# Reading an antibody interface one substitution at a time

The target is a C_GCAxxG_C_C family protein from Bacillota, and the sequence shown may be one domain of it. The binder is an antibody Fv, a heavy-chain and a light-chain variable domain. Structures and changes in binding alike are computed by a model; nothing here was measured in a lab.

Target sequence: MDLAKRVYYYMPDDKAVNQKNRGMFNCSEAMLRAINDKYNLNISEDAKVQMAAFGGGFFMGDACGLLVGGYAGLAHMYTPKTSPMANDKLKTVCREWYLRFNNNFDTVACNKMKPLTGGCSGHPMQAAKIFEKLVNDVGYQVGD

The site combines helix surfaces with the loops between them. It offers acidic residues (D13, D14, D106), lysines (K5, K15, K114, K129) and less polar patches around Y8, L116 and M125. The starting design lays its heavy chain mainly over the D13 loop and its light chain over the neighboring helices. Binder residues are numbered sequentially along each chain.

Starting binder, heavy and light chains: VH: QVQLKESGPGLVAPSQSLSITCTVSGFSLTSFAVNWVRQPPGKGLEWLGMINDEGYTAYNSALKSRLSISKDNSKSQVFLKMNSLHTDDTARYYCARGSKIGMVYWGQGTTLTVSS VL: DIQMTQSPASLSASVGETVTITCRASGNKNDNVAWYQQKQGKSPQLLVYYADFLEDGVPSRFSGSGSGTQYSLKINSLQPEDFGSYYCQHSFRLPSTFGGGTKLEIK

Computed backbone of the complex, before any changes:
């Protein structure tokens, strides 16, 4: 299943109200949960719930929660458990994520992205497509 | 249930102004955008504009100088105003709820005829 | 502003045939394209959103595809109820625009 469809599952419109088990998550948490499912990362519930504080650009219109959720996902994918501090691959992938995101939306700021479409219409699914293409370009094996 | 219903004058003379009201139920105007779309007889759909949950408005570039969209959140009503009407403005006018996926919920539309 | 060029403007087909309708965007940085069906005398109904997501309750014989500037709606094995008009719409950036429409008629 495409990552974009997984992000929509966690951030549906109200027409999905009958899917009671899905709940509506903010953009940062929804992004990480979708990444976790797509790549089988086995992220704990406590770690996913922590992303709730990063929606709405830190509730200040700053960095988009989709970008931040992607950063958290990349950290889980590309950080060795035994040497997380000296990870040139994580640095490179995170910089590329930022650059591709910024190139697509012309900004990373929540308060500048919302006015482009009168809200975040399509942004979650588009960010997911950018993220998935990046991971395909870099390569990732489940369980790394 | 989510519902939208348009009401307007039906017939208006050229050069006059139009006001159409979209009355909504089953959702809050503080949570969703509403779009306006028209369709001239036998022709395609034309997006006119929108007002979002925070009150931000955007308009069709060709019609911008003649359009105004506003709302009253407490009355669950969205208003389309169009000035300087032409016979070419004859169309069915719809309001529809905007969302991340587009417009799932539409009103039935109301017909406006601009004729002498 | 971004324009959607939809083709063909009209199409005649028989029940059981497969048809494809296309839209080309004049510029695009994302795939927020929707497809609507409008039966005569009725309000439009959403079929496909975000280029290839099928709306709940829409028959699986409908499918959307495309990315970048090219988008398609495919209808496999046409049924009598599929005849009507079809429109694409982009929501990449404000203002949003519809394609010119395709009238699908029975042959």
């Amino acid at each position: 299943m495409d990552l974009a469809k997984r992000v929509y599952y966690y951030m549906p419109d109200d027409k999905a109200v009958n899917q009671k088990n899905r709940g509506m998550f903010n953009c940062s948490e929804a992004m990480l949960r979708a990444i976790n499912d797509k790549y089988n990362l086995n992220i704990s519930e406590d770690a996913k719930v922590q992303m709730a504080a990063f929606g709405g650009g830190f509730f200040m219109g700053d960095a988009c929660g989709l970008l931040v959720g992607g950063y958290a996902g990349l950290a889980h994918m590309y950080t060795p458990k035994t040497s997380p501090m000296a990870n040139d691959k994580l640095k490179t992938v995170c910089r590329e994520w930022y650059l591709r995101f910024n190139n697509n939306f012309d900004t990373v700021a929540c308060n500048k992205m919302k006015p482009l479409t009168g809200g975040c219409s399509g942004h979650p699914m588009q960010a997911a497509k950018i993220f998935e293409k990046l991971v395909n370009d870099v390569g990732y094996q489940v369980g790394d | 249930q989510v519902q939208l219903k348009e009401s307007g004058p039906g017939l208006v003379a050229p050069s006059q102004s139009l006001s159409i009201t979209c009355t909504v139920s089953g959702f809050s105007l503080t949570s969703f955008a509403v779009n306006w779309v028209r369709q001239p007889p036998g022709k395609g759909l034309e997006w006119l504009g929108m007002i979002n949950d925070e009150g931000y408005t955007a308009y069709n570039s060709a019609l911008k100088s003649r359009l105004s969209i506003s709302k009253d959140n407490s009355k669950s009503q969205v208003f389309l105003k169009m000035n300087s009407l032409h016979t070419d403005d004859t169309a069915r006018y719809y309001c529809a709820r905007g969302s991340k996926i587009g417009m799932v919920y539409w009103g039935q539309g109301t017909t406006l005829t601009v004729s002498s | 502003d971004i324009q959607m060029t939809q083709s063909p403007a009209s199409l005649s087909a028989s029940v059981g045939e497969t048809v494809t309708i296309t839209c080309r965007a004049s510029g695009n940085k994302n795939d927020n394209v929707a497809w609507y069906q409008q039966k005569q005398g009725k309000s439009p109904q959403l079929l496909v959103y975000y280029a290839d997501f099928l709306e709940d309750g829409v028959p699986s014989r409908f499918s959307g595809s495309g990315s970048g500037t090219q988008y398609s709606l495919k209808i496999n094995s046409l049924q009598p109820e599929d005849f009507g008009s079809y429109y694409c719409q982009h929501s990449f950036r404000l203002p949003s625009t519809f394609g010119g429409g395709t009238k699908l008629e029975i042959k």

This design is the first running best. Each step is compared with the running best at that point.

1. Q: For the variant with heavy-chain R97V and light-chain F92V, which way does predicted binding move?
A: Sharply downward, so the running best stays. R97, in CDR-H3, lightly touches target D14, and F92, in CDR-L3, grazes T117. With both changed, the model no longer places the complex confidently, leaving no new contacts to read. Valine removes a positive charge near an acidic residue and an aromatic ring near T117. Either loss could matter, and the pair can't separate them.

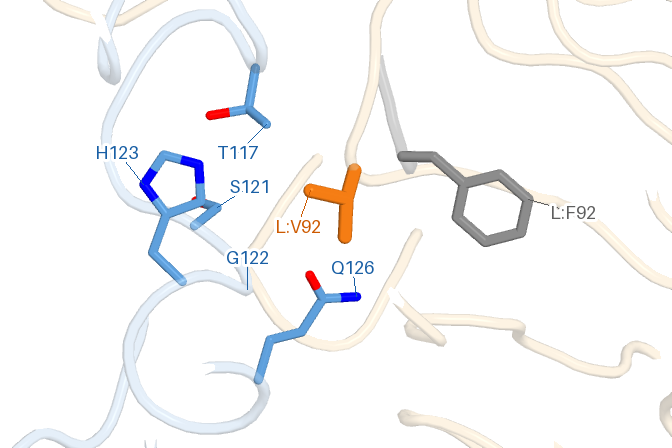
Light-chain F92V near target residues T117, G122 and Q126, with the old side chain gray, the new one orange and the target blue. These views use one predicted model apiece and draw its polar contacts as dashes; the text goes by what most predictions agree on, which may be fewer bonds.

2. Q: What consequence do heavy-chain Y56R and light-chain L94T have for the predicted binding of the binder to the target?
A: Binding becomes much weaker, and the substitutions are dropped. Y56, in CDR-H2, brushes target P115. L94, in CDR-L3, packs against T117 and shares a backbone-to-backbone hydrogen bond with L116. The variant has no reliable modelled pose. Threonine is smaller and more polar than leucine, which probably suits this patch less, but Y56R may be equally to blame.

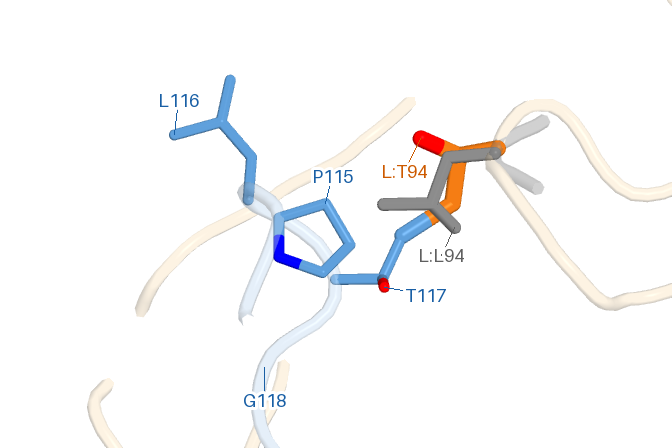
Light-chain L94T beside target residues L116, T117 and G118.

3. Q: If we swap in light-chain D52E and F92Q, does the binder hold onto the target any differently?
A: Yes, it is predicted to lose hold badly, and the running best is unchanged. D52, in CDR-L2, has no steady target contact, while F92 only grazes T117. The model gives no trustworthy placement for the new side chains. D52E keeps its negative charge, whereas F92Q swaps an aromatic ring for a polar chain, perhaps the more disruptive change. The contacts alone don't settle it.

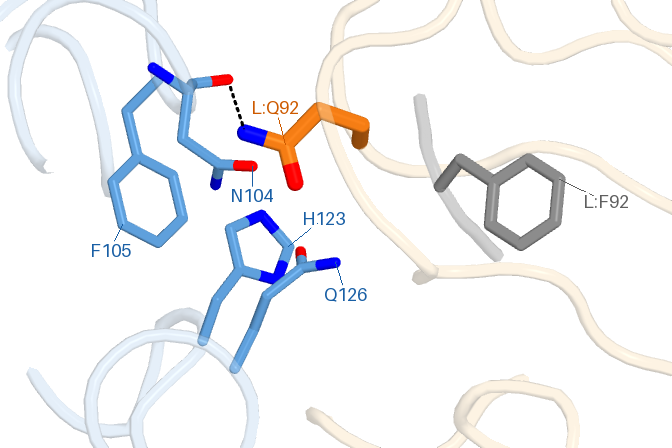
Light-chain F92Q near target residues N104, F105 and Q126.

4. Q: If we make light-chain R93G, do we lose affinity?
A: Yes, predicted affinity falls a long way, and R93 stays. This CDR-L3 arginine forms a salt bridge with target D106 and packs on L116. Glycine has no side chain to do either job, and the modelled complex loses its confident pose. As the only substitution, it points to R93 itself: losing the charge opposite D106 is the likely reason.

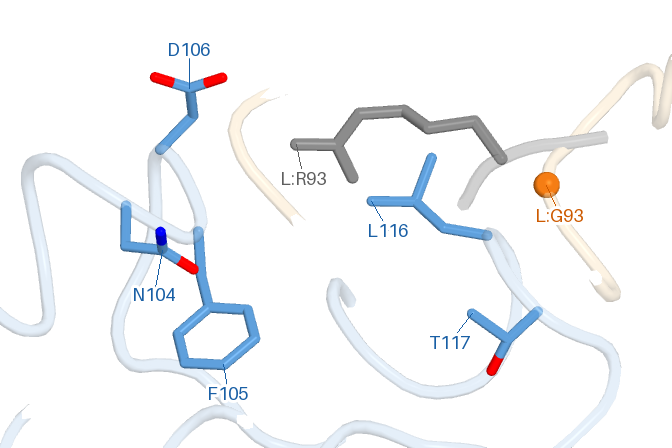
Light-chain R93G facing target residues D106 and L116.

5. Q: Is predicted binding better after heavy-chain V104A and light-chain F53L, or not?
A: Not; it's far worse, so neither is carried forward. V104, in CDR-H3, has no steady target contact. F53, in CDR-L2, packs on target A4, K5 and M125. No dependable pose remains to show what replaces those contacts. Leucine is still hydrophobic but lacks the aromatic ring, which may cost packing here, though V104A could contribute.

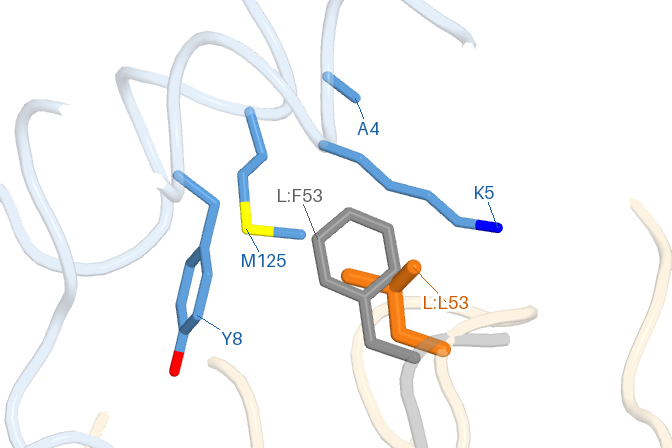
Light-chain F53L among target residues A4, K5, Y8 and M125.

6. Q: Does light-chain R93L hurt the binder's predicted binding?
A: Yes, it hurts binding, and R93 is kept. The arginine's salt bridge with target D106 disappears, and L93 makes only slight contact with L116. Heavy-chain K100 picks up packing on S121, evidently without making up the difference. Leucine restores some bulk at this position but no charge, so the likely problem is that D106 is left without its partner.

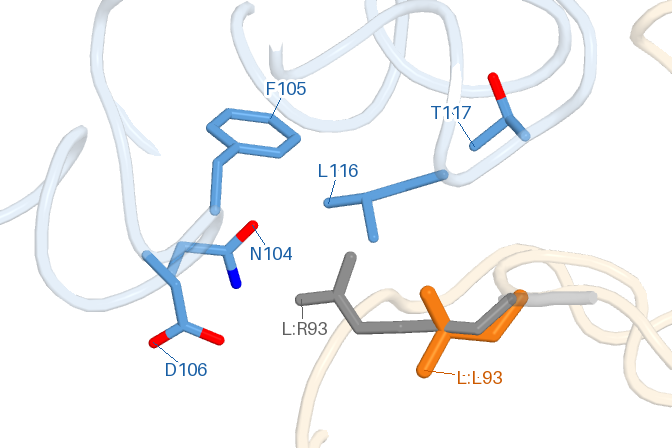
Light-chain R93L facing target residues D106 and L116.

7. Q: For the variant with heavy-chain K100Q and V104A, both in CDR-H3, which way does predicted binding move?
A: Downward, and the running best stands. K100 starts with a salt bridge, a backbone hydrogen bond and packing, all on target D13. Q100 instead packs on T117, G119 and S121, and its side chain hydrogen-bonds to the backbone of T117 and G119. A104 now packs on K15. Elsewhere, heavy-chain S31 and F32 reach R22 and I101 reaches M125, while light-chain Y50 loses G122 and R93 loses L116. Neutral glutamine can't replace the charge pairing with D13, a plausible cost, though V104A changes too.

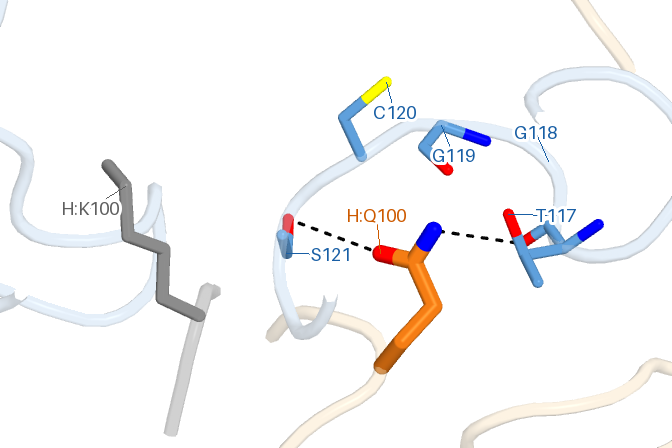
Heavy-chain K100Q near target residues T117, G119 and S121, with the old binder laid onto the new pose.

8. Q: What consequence do heavy-chain F32M and R97Q have for predicted binding to the target?
A: Binding becomes much weaker, and both are rejected. F32, in CDR-H1, packs on target D14, which R97 also touches lightly from CDR-H3. The variant yields no pose worth interpreting. Two neighbors of D14 change together: one loses its aromatic ring, the other its positive charge. The lost charge is a reasonable suspect, but not an isolated one.

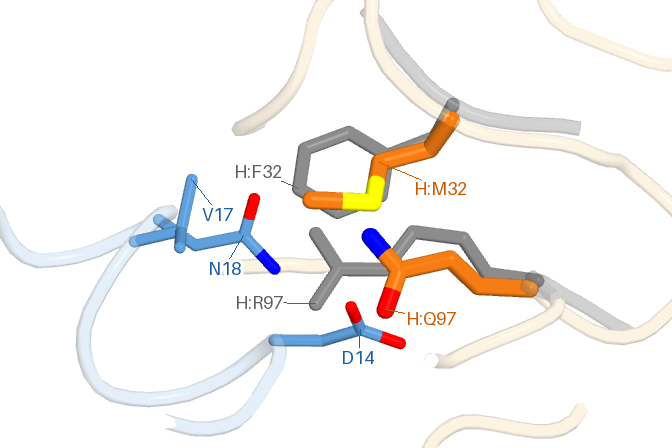
Heavy-chain F32M and R97Q near target residues D14, V17 and N18.

9. Q: If we swap in heavy-chain R97Y and light-chain L94T, does the binder hold onto the target any differently?
A: Yes, it is expected to lose hold by a wide margin, so the running best is retained. R97 sits lightly against target D14; L94 packs on T117 and pairs with L116 through the backbone. Confidence in the modelled complex collapses. Tyrosine offers size and aromaticity but no positive charge for D14, while threonine again trims the hydrophobic side chain. Either could explain the result.

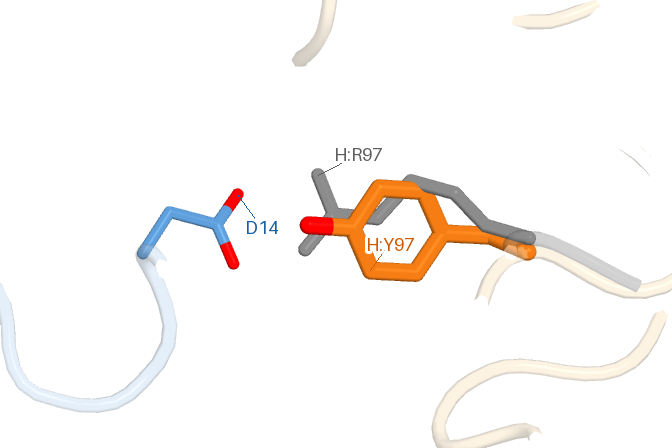
Heavy-chain R97Y near target D14, with the variant laid onto the earlier design's pose.

10. Q: If we make heavy-chain M103E, do we lose affinity?
A: Yes, predicted affinity drops heavily, and M103 remains. This CDR-H3 residue has no steady contact with the target, and the variant has no confident placement, so the contacts don't explain the result. One possibility is that putting a negative charge where a hydrophobic side chain sat disturbs the binder's own loop.

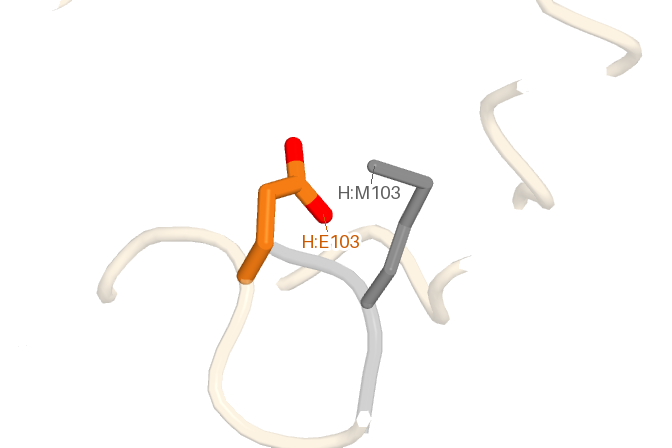
Heavy-chain M103E, with no target residue close enough to be drawn.

11. Q: Is predicted binding better after light-chain Y49F, or not?
A: Better, yes, and F49 is carried forward in the new running best. Y49 is a framework residue beside CDR-L2 with no steady target contact; F49 packs on target Y8. Heavy-chain M50 also gains packing on G118, and E54 gains a salt bridge with K114. In exchange, K100 loses its backbone hydrogen bond and salt bridge to D13. Removing the tyrosine's hydroxyl leaves a less polar ring, which probably suits packing against Y8.

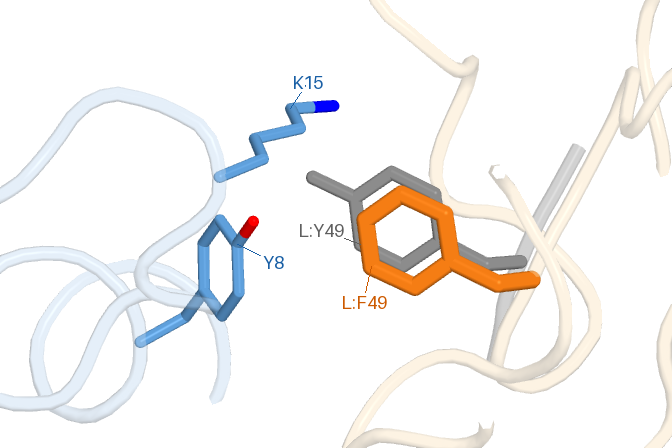
Light-chain Y49F beside target residues Y8 and K15.

12. Q: Does light-chain N30H hurt the binder's predicted binding?
A: Yes, it hurts binding, so the running best with F49 stays. N30, in CDR-L1, packs on target Q126. H30 keeps that contact, adds packing on N104 and F105, and hydrogen-bonds to N104's side chain and backbone. Yet heavy-chain M50 loses G118 and E54 loses its salt bridge with K114. The local gains perhaps don't repay those losses across the interface.

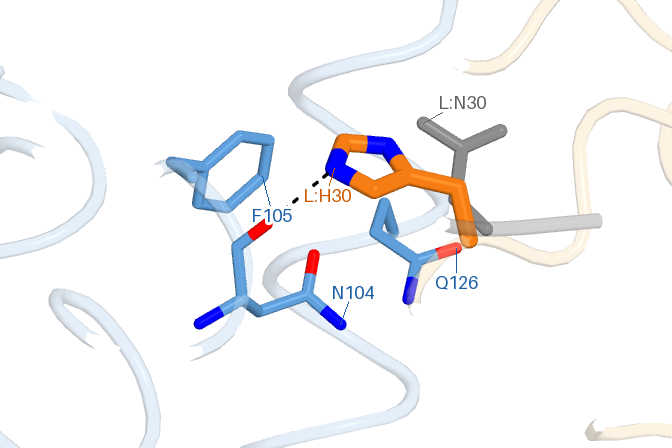
Light-chain N30H near target residues N104, F105 and Q126.

13. Q: For the light-chain R93N variant, which way does predicted binding move?
A: Downward, and R93 stays once more. Its salt bridge with target D106 is lost, and N93 makes only a faint contact with L116. Heavy-chain K100 gains a backbone hydrogen bond to S121; light-chain K29 gains packing on N104 and a backbone hydrogen bond to Q126. Asparagine is polar but uncharged, so polarity alone probably can't stand in for arginine opposite D106.

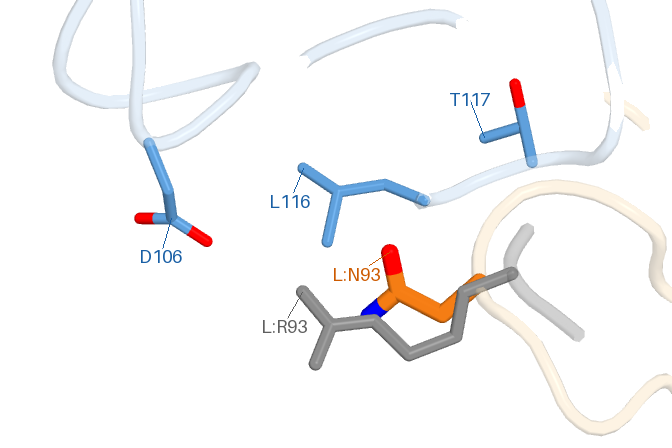
Light-chain R93N facing target residues D106, L116 and T117.

14. Q: What consequence do heavy-chain G98E and I101P, both in CDR-H3, have for predicted binding to the target?
A: Binding becomes stronger, and both join F49 in the new running best. G98 has no steady target contact, while E98 hydrogen-bonds to S121. I101 packs on Y8 and D13; P101 packs on S121, G122 and M125 instead. Light-chain D52 gains a salt bridge with K5, R93 a side-chain hydrogen bond to N104's backbone, and L94 packing on G118. N32 loses its hydrogen bonds to S121. The new contacts around S121 may help, but credit can't be divided between the two substitutions.

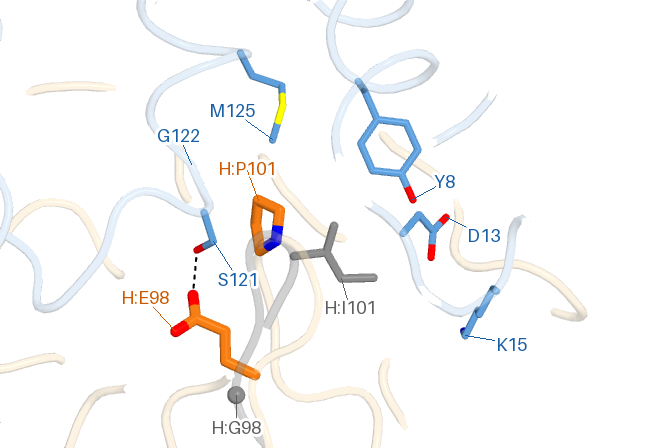
Heavy-chain G98E and I101P near target residues Y8, D13, S121, G122 and M125.

The overall best is this last design, carrying light-chain Y49F with heavy-chain G98E and I101P. Its binding is predicted to be far better than the start's, with moderate confidence in the interface.

Final binder, heavy and light chains: VH: QVQLKESGPGLVAPSQSLSITCTVSGFSLTSFAVNWVRQPPGKGLEWLGMINDEGYTAYNSALKSRLSISKDNSKSQVFLKMNSLHTDDTARYYCARESKPGMVYWGQGTTLTVSS VL: DIQMTQSPASLSASVGETVTITCRASGNKNDNVAWYQQKQGKSPQLLVFYADFLEDGVPSRFSGSGSGTQYSLKINSLQPEDFGSYYCQHSFRLPSTFGGGTKLEIK

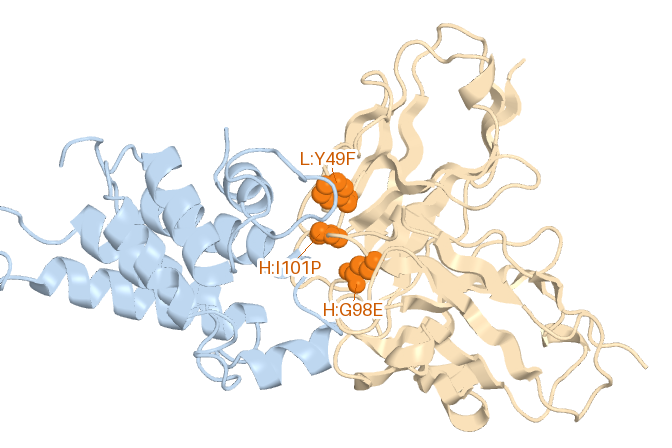
The whole final complex, with the target pale blue, the binder pale orange and the changed side chains as orange spheres.

What does this target want from a binder? The clearest answer is a positive charge at light-chain 93, opposite D106: glycine, leucine and asparagine each fail there alone in the predictions. Heavy-chain R97 is a similar but less certain case. It forms a salt bridge with D14 in the final model, and its valine, glutamine and tyrosine replacements all do badly, but always alongside another substitution.

The predictions also favor phenylalanine at light-chain 49, against Y8. They lean toward keeping F53 over A4, K5 and M125, F92 near T117, and L94 against L116 and T117, though those replacements were tested only in pairs. In CDR-H3, E98 and P101 together suit the S121 to M125 stretch. K100 is best left as lysine on present evidence, although its salt bridge with D13 isn't indispensable: Y49F improves the prediction while losing it.

Acidic side chains are modelled opposite the target's lysines, with heavy-chain E54 at K114 and light-chain D52 at K5, E55 at K15 and D31 at K129. Avoid neutralizing R93, placing an acid at heavy-chain 103, or judging a substitution by its local contacts alone, as N30H shows.